Target, large ribosomal subunit protein uL22: MIKKSEMTKKAIAHGKYIRGSASKVRRVLDQIRGKSYRDALIMLEFMPYRSTDPITKVLRSAVANAEHNLGMEPSSLVISSASADNGPVMKRFRPRAQGRAFSIKKQTCHISISVESAPNQTNTEAQN

Starting nanobody, its residues numbered sequentially: QVQLQESGGGLVQPGGSLRLSCAASGSVSIIDIMGWYRQAPGKQREQVATILYDGSINYADSVKGRFTISRDNAKNTVYLQMNSLKPEDTAVYYCNAGYFDSRFRLERSWGQGTQVTVSS

This is the structural model for those sequences.
Amino acid sequence: MIKKSEMTKKAIAHGKYIRGSASKVRRVLDQIRGKSYRDALIMLEFMPYRSTDPITKVLRSAVANAEHNLGMEPSSLVISSASADNGPVMKRFRPRAQGRAFSIKKQTCHISISVESAPNQTNTEAQN
Amino acid sequence: QVQLQESGGGLVQPGGSLRLSCAASGSVSIIDIMGWYRQAPGKQREQVATILYDGSINYADSVKGRFTISRDNAKNTVYLQMNSLKPEDTAVYYCNAGYFDSRFRLERSWGQGTQVTVSS
Repeated sequence: MIKKSEMTKKAIAHGKYIRGSASKVRRVLDQIRGKSYRDALIMLEFMPYRSTDPITKVLRSAVANAEHNLGMEPSSLVISSASADNGPVMKRFRPRAQGRAFSIKKQTCHISISVESAPNQTNTEAQN
Repeated sequence: QVQLQESGGGLVQPGGSLRLSCAASGSVSIIDIMGWYRQAPGKQREQVATILYDGSINYADSVKGRFTISRDNAKNTVYLQMNSLKPEDTAVYYCNAGYFDSRFRLERSWGQGTQVTVSS
């Protein structure tokens, strides 16, 4: 073998400090995990949830990384991992009610999405 | 790039029916997502109904049981049958299409809108 190719690579993208709760985001991520890039995008556009916009952005970034950095075709990509972690809680003021003023806590989260191509689909091609 | 042409709007009495059509044209073989949105004066645009290429359908709660979305994949045309129309259904109705471009990115196109008015 003259040149060693990397058969199984993952591309990852992160979205940090995204407004929203990690648990709501995880429910959406659970539905796209394991799907092809095409099917995941269609599902995200079909869903009525507000949390789909930042997830779509992170997914597109992971696919762009795979295409740009690893030379992968977007049509062959699947979502290999998708996770959300709690981020810092941001405080906001709200209008004063009777008695004390209340701060409003705004949850943030961090989203990570990895994509990969199917490595076994290339094992029938001897040239690389 | 996909161009959308709506038709079928008009003035109708409460309880009446209308059928909207939206034909897509352009150099795209598959339109994955088609749907209808509406915008009443002074309100935000809202989803009415969406249909996927495989036939999966979503409706807004306010139109369930009264509206029926369908599509003809061979013609790239989506239809909205609106029955039991109410004054609250008065709005400009917009067609929307989602499709993958040559770089395999999901793009969206909008029609110009067709007016539906439900009034005595």

Every structure and every binding outcome below is computed; no measured affinity stands behind any of them.

### Candidate 1: Leu52 and Phe104

Problem: The first candidate carries Leu52→Ile + Phe104→Tyr. In the starting design, our first baseline, Leu52 in CDR2 touches the target's Ile42 and Phe46. Phe104 in CDR3 lies against target residues Tyr37, Arg38, Pro74 and Ser75. Will the target be bound less tightly, by prediction, after Leu52→Ile + Phe104→Tyr?

Solution: No, about equally tightly is the prediction, so the baseline stays. Both new residues keep all their predecessors' contacts. Likely reason: Ile is as greasy as Leu, and Tyr keeps the aromatic ring.

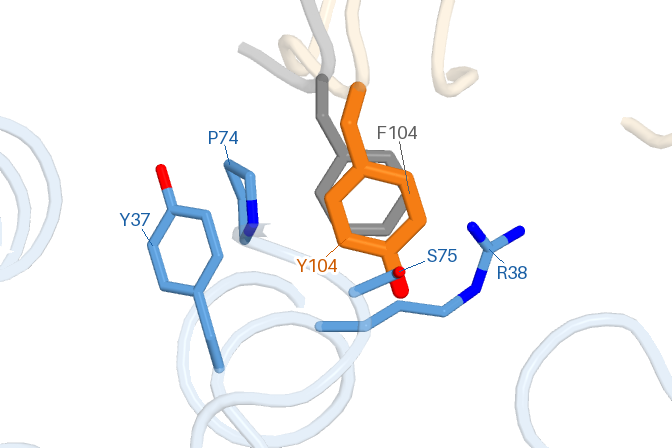
Phe104→Tyr on the binder, old side chain gray and new one orange, with target residues Tyr37, Arg38, Pro74 and Ser75 in blue. Only one of the repeated predictions is pictured each time, with dashes for its possible hydrogen bonds; the text counts only contacts that most of the models share.

### Candidate 2: Asp32, Ser56 and Phe104

Problem: This candidate combines Asp32→Leu + Ser56→Gly + Phe104→Pro. In the baseline, Asp32 in CDR1 forms a salt bridge with the target's Arg38 and touches Ile42. Ser56 in CDR2 touches Phe46, and Phe104 sits against Tyr37, Arg38, Pro74 and Ser75. I wonder if you could help me understand the effect of these three edits on how well the binder is predicted to recognise the target.

Solution: Predicted recognition suffers badly, and the baseline stays. The model cannot settle on a reliable placement, so there are no new contacts to read. One plausible factor is that uncharged Leu32 cannot pair with Arg38, but the three edits cannot be separated.

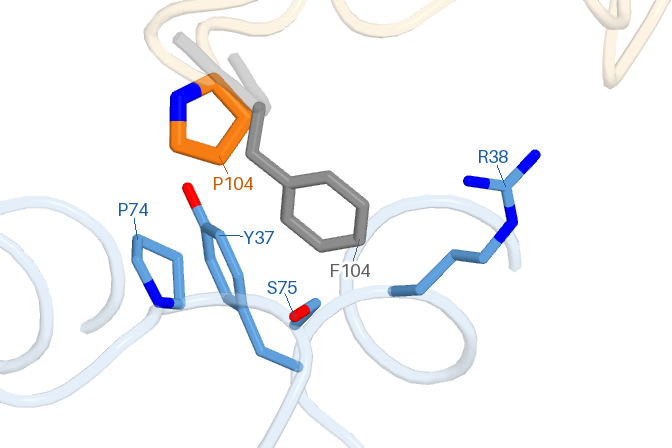
Phe104→Pro, with the variant laid onto the earlier design's pose, beside target residues Tyr37, Arg38, Pro74 and Ser75.

### Candidate 3: Ile33, Phe100 and Phe104

Problem: Now take Ile33→Phe + Phe100→Glu + Phe104→Glu. In the baseline, Ile33 in CDR1 touches the target's Ile42 and Glu45. In CDR3, Phe100 lies against Arg38, Leu41 and Ile42, while Phe104 covers Tyr37, Arg38, Pro74 and Ser75. So if I introduce all three, does predicted binding go down?

Solution: Yes, it drops a long way, and the baseline stays. Again the model gives no dependable arrangement to inspect. Probably two charged Glu side chains are poor stand-ins for aromatic rings beside greasy residues such as Leu41 and Ile42, though the part played by Phe33 is unknown.

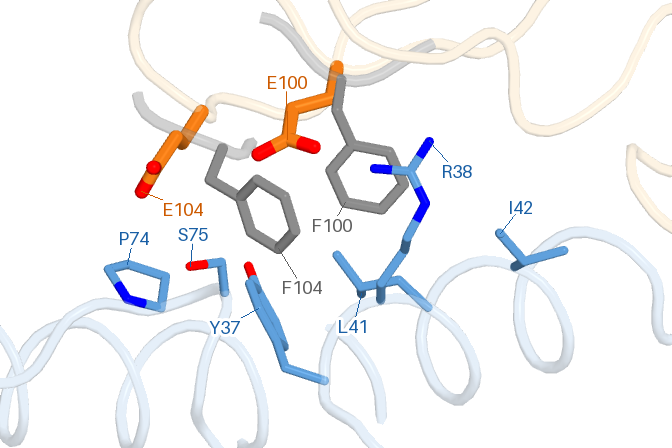
Phe104→Glu and Phe100→Glu, with the variant laid onto the earlier design's pose, near target residues Tyr37, Arg38, Leu41, Ile42, Pro74 and Ser75.

### Candidate 4: Ser56 and Asn58

Problem: Two CDR2 neighbours change here: Ser56→Leu + Asn58→Arg. In the baseline, both touch the target's Phe46, and the Asn58 side chain also hydrogen-bonds to the backbone of Phe46. Will the target be bound less tightly, by prediction, after this pair?

Solution: No, far more tightly, the model predicts, and this candidate becomes the baseline. Leu56 still touches Phe46. Arg58 keeps the hydrogen bond and the Phe46 contact, and adds contact with Pro48. The likely reason is a greasier Leu against Phe46 together with a longer Arg that reaches further; the pair shares the credit.

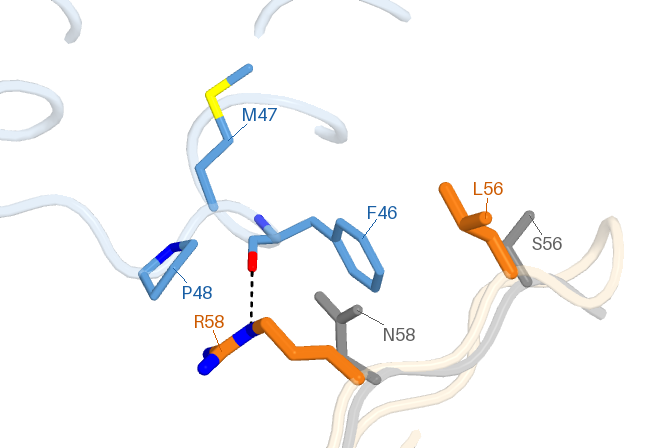
Asn58→Arg and Ser56→Leu beside target residues Phe46, Met47 and Pro48.

### Candidate 5: Arg58 and Phe104

Problem: Starting from the new baseline, this candidate has Arg58→Tyr + Phe104→Trp. Arg58 hydrogen-bonds to the backbone of the target's Phe46 and touches Phe46 and Pro48. Phe104 meets Tyr37, Arg38, Pro74 and Ser75. I wonder if you could help me understand the effect of the two edits on predicted recognition.

Solution: Recognition is predicted to suffer severely, and the baseline stays. Tyr58 still touches Phe46 and Pro48 but loses the hydrogen bond. Trp104 keeps Arg38, Pro74 and Ser75 but loses Tyr37. The missing hydrogen bond may matter, as may the bulkier Trp; the pair does not say which weighs more.

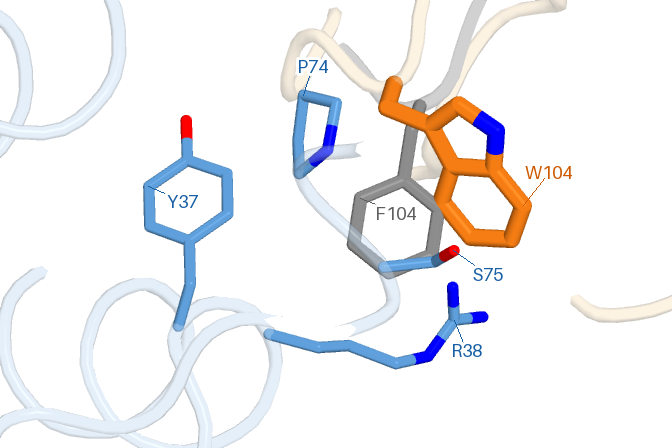
Phe104→Trp beside target residues Tyr37, Arg38, Pro74 and Ser75.

### Candidate 6: Asp32 and Arg58

Problem: Trp goes in twice: Asp32→Trp + Arg58→Trp. In the baseline, Asp32 holds its salt bridge with the target's Arg38 and touches Ile42, while Arg58 hydrogen-bonds to the backbone of Phe46 and touches Phe46 and Pro48. So if I introduce both, does predicted binding go down?

Solution: Yes, it drops plainly, and the baseline stays. Trp32 touches Arg38 and Ile42 without the salt bridge. Trp58 touches only Phe46, losing both the hydrogen bond and Pro48. Extra aromatic surface probably does not repay the lost polar and charged interactions.

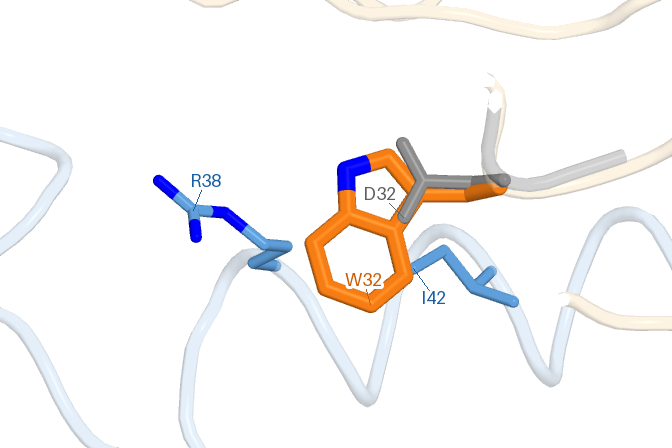
Asp32→Trp beside target residues Arg38 and Ile42.

### Candidate 7: Leu56 and Arg58

Problem: The CDR2 pair changes again, to Leu56→Phe + Arg58→Tyr. In the baseline, Leu56 touches the target's Phe46; Arg58 touches Phe46 and Pro48 and hydrogen-bonds to the Phe46 backbone. Will the target be bound less tightly, by prediction, after both edits?

Solution: Yes, far less tightly is the prediction, and the baseline stays. Phe56 still meets Phe46, and Tyr58 still meets Phe46 and Pro48, but the hydrogen bond is gone. That loss is a reasonable suspect, though Phe56 may contribute too.

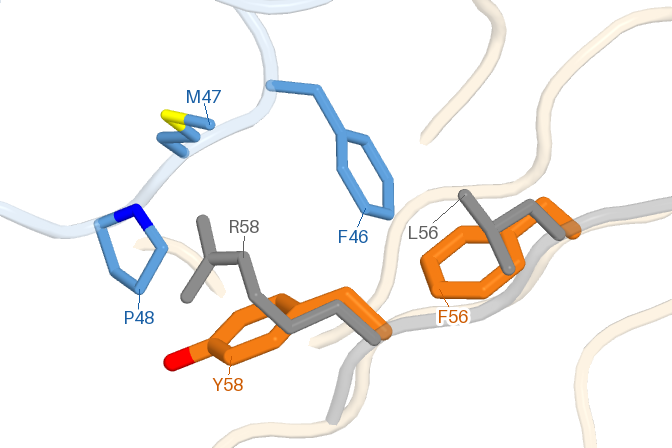
Arg58→Tyr and Leu56→Phe beside target residues Phe46, Met47 and Pro48.

### Candidate 8: Leu56 alone

Problem: A single edit, Leu56→Ile, swaps one greasy side chain for another of the same size. Leu56 touches the target's Phe46 in the baseline. I wonder if you could help me understand its effect on predicted recognition.

Solution: Recognition is predicted to suffer greatly, and the baseline stays. Ile56 still touches Phe46, so the listed contacts do not explain the result. Because the edit stands alone, the preference for Leu over Ile here is at least cleanly isolated.

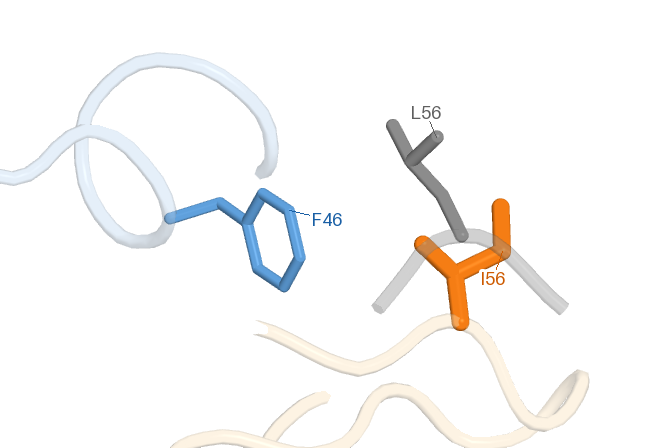
Leu56→Ile beside target residue Phe46.

### Candidate 9: Leu56 and Phe104

Problem: This candidate carries Leu56→Thr + Phe104→Ile. In the baseline, Leu56 touches the target's Phe46, and Phe104 lies against Tyr37, Arg38, Pro74 and Ser75. So if I introduce the pair, does predicted binding go down?

Solution: Yes, a plain drop, and the baseline stays. Both new residues keep their predecessors' contacts, but elsewhere the binder's Ile33 loses Ile42 and its Leu106 loses Leu41. Thr is less greasy than Leu, and Ile lacks an aromatic ring; either could weaken the fit.

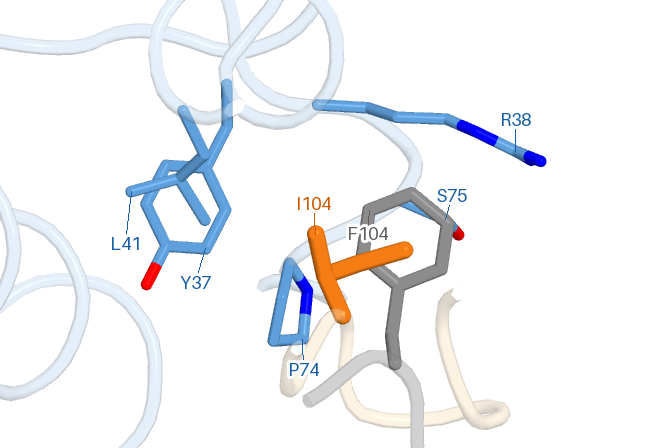
Phe104→Ile beside target residues Tyr37, Arg38, Leu41, Pro74 and Ser75.

### Candidate 10: Phe100 alone

Problem: One CDR3 edit, Phe100→Ile, replaces an aromatic ring with a smaller greasy side chain. In the baseline, Phe100 touches the target's Arg38, Leu41 and Ile42. Will the target be bound less tightly, by prediction, after Phe100→Ile?

Solution: No, more tightly, the model predicts, and this becomes the baseline. Ile100 keeps all three contacts. Around it, Phe104 gains contact with Leu41 and a hydrogen bond from its backbone to Arg60, and Arg108 gains contact with Glu45, while Leu106 loses Leu41. Perhaps the smaller side chain lets the loop settle better.

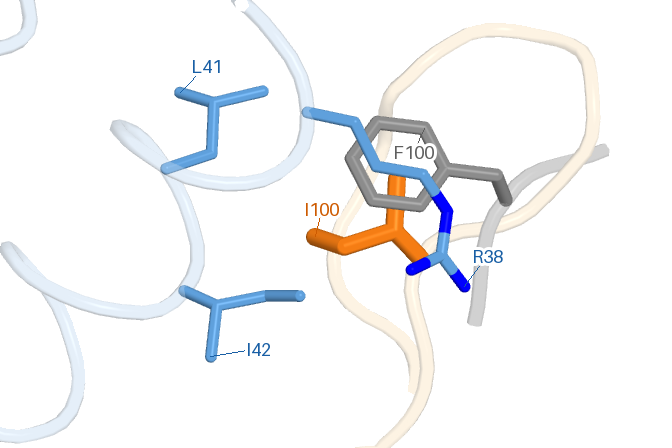
Phe100→Ile beside target residues Arg38, Leu41 and Ile42.

### Candidate 11: Asp54, Ser102 and Glu107

Problem: Here are three edits away from the contact surface: Asp54→Ser in CDR2 + Ser102→Glu + Glu107→Leu in CDR3. None of the old residues has a steady target contact. I wonder if you could help me understand their effect on predicted recognition.

Solution: Predicted recognition looks essentially the same, and the baseline stays. The new residues make no steady contact either, which fits the flat result, even though charges change at all three positions.

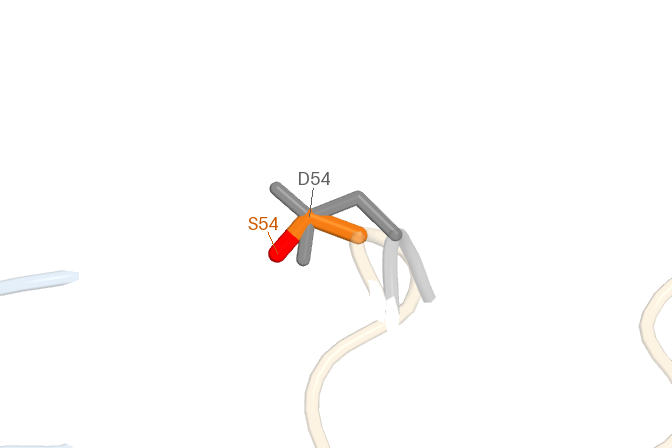
Asp54→Ser, with no target residue close enough to be drawn.

### Candidate 12: Ser29 and Ser102

Problem: Two Ser residues become acidic: Ser29→Asp in CDR1 + Ser102→Glu in CDR3. Neither Ser steadily touches the target in the baseline. So if I introduce these, does predicted binding go down?

Solution: No, it holds about steady, and the baseline stays. Asp29 and Glu102 also lack steady target contacts, so the added negative charge probably has little to act on.

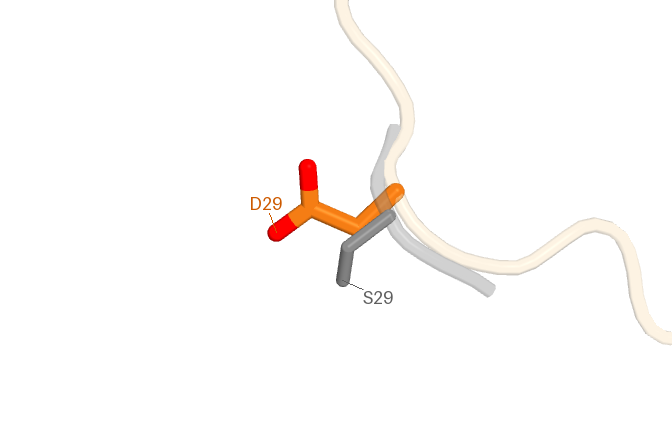
Ser29→Asp, with no target residue close enough to be drawn.

### Candidate 13: Gly98, Tyr99 and Glu107

Problem: Three CDR3 residues change: Gly98→Ala + Tyr99→Trp + Glu107→Leu. None has a steady target contact in the baseline. Will the target be bound less tightly, by prediction, after these edits?

Solution: No, more tightly is the prediction, and this becomes the baseline. The new residues still do not steadily touch the target. Nearby, the backbone of Ile100 gains a hydrogen bond to Arg38, while Arg108 loses a packing contact with Glu45 but keeps its salt bridge. Any benefit is presumably indirect, through the loop, and the three edits share it.

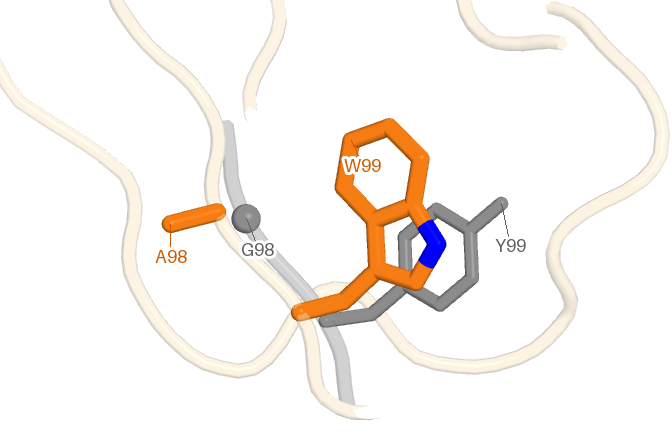
Gly98→Ala and Tyr99→Trp, with no target residue close enough to be drawn.

### Candidate 14: Ile33 and Phe104

Problem: This candidate has Ile33→Asn + Phe104→Leu. In the baseline, Ile33 touches the target's Ile42, Glu45 and Phe46. Phe104 touches Tyr37, Arg38, Leu41, Pro74 and Ser75, and its backbone hydrogen-bonds to Arg60. I wonder if you could help me understand the effect on predicted recognition.

Solution: Recognition is predicted to suffer severely, and the baseline stays. Asn33 gains a hydrogen bond to Glu45 but gives up its greasy contacts. Leu104 loses Leu41 and the backbone bond to Arg60, and Ile100 loses its backbone bond to Arg38. One new polar contact probably cannot offset so much, though the blame stays shared.

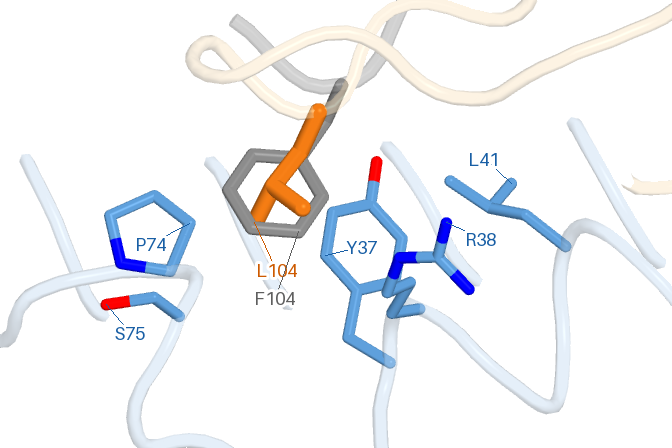
Phe104→Leu beside target residues Tyr37, Arg38, Leu41, Pro74 and Ser75.

### Candidate 15: Arg58 and Phe104

Problem: Take Arg58→Lys + Phe104→Asn. In the baseline, Arg58 hydrogen-bonds to the Phe46 backbone and touches Phe46 and Pro48 on the target. Phe104 touches Tyr37, Arg38, Leu41, Pro74 and Ser75, with its backbone bonded to Arg60. So if I introduce both, does predicted binding go down?

Solution: Yes, it drops steeply, and the baseline stays. Lys58 touches only Phe46, without the hydrogen bond; Asn104 touches only Tyr37. Ile100 also loses its backbone bond to Arg38. Small, polar Asn is likely a poor substitute for a ring, and Lys keeps Arg's charge but not its contacts.

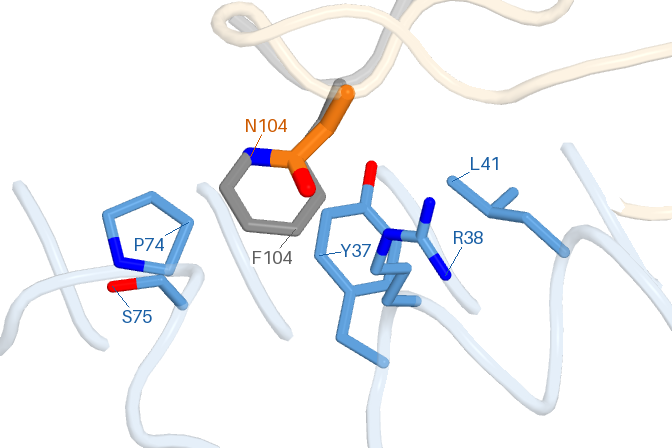
Phe104→Asn beside target residues Tyr37, Arg38, Leu41, Pro74 and Ser75.

### Where the baseline ends up

The best design overall is candidate 13, which carries Ser56→Leu + Asn58→Arg + Gly98→Ala + Tyr99→Trp + Phe100→Ile + Glu107→Leu. It is predicted to bind far better than the starting nanobody.

Final design: QVQLQESGGGLVQPGGSLRLSCAASGSVSIIDIMGWYRQAPGKQREQVATILYDGLIRYADSVKGRFTISRDNAKNTVYLQMNSLKPEDTAVYYCNAAWIDSRFRLLRSWGQGTQVTVSS

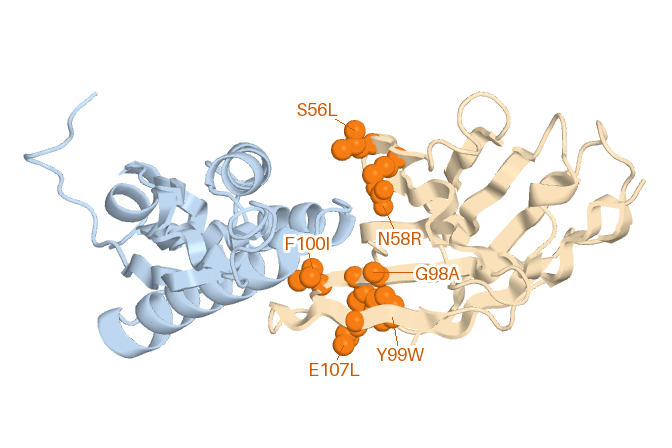
The whole final complex, target pale blue and binder pale orange, with side chains that differ from the start shown as orange spheres.

### What this target wants from a binder

The predictions favor a greasy CDR2 patch against the target's Phe46, with Leu at 56; Ile there fares far worse on its own. At 58 they favor Arg, which bonds to the Phe46 backbone and reaches Pro48. Tyr, Trp and Lys all lose that bond, though each was tried alongside another edit.

In CDR3, position 104 suits an aromatic ring of Phe or Tyr size. Trp, Ile, Leu, Asn, Pro and Glu all appear in weaker candidates, always in company. Position 100 favors Ile over Phe, a cleanly isolated result.

Charge should match: Asp32 faces the target's Arg38, and Arg108 faces its Glu45. Replacing Asp32 coincides with losses, while Arg108 was never varied. Ile33 appears best left greasy and modest in size, with the same doubt about shared edits.

Positions 29, 54 and 102 look tolerant. Residues 98, 99 and 107 make no steady contact, yet changing them together is predicted to help, so residues behind the interface deserve attention too.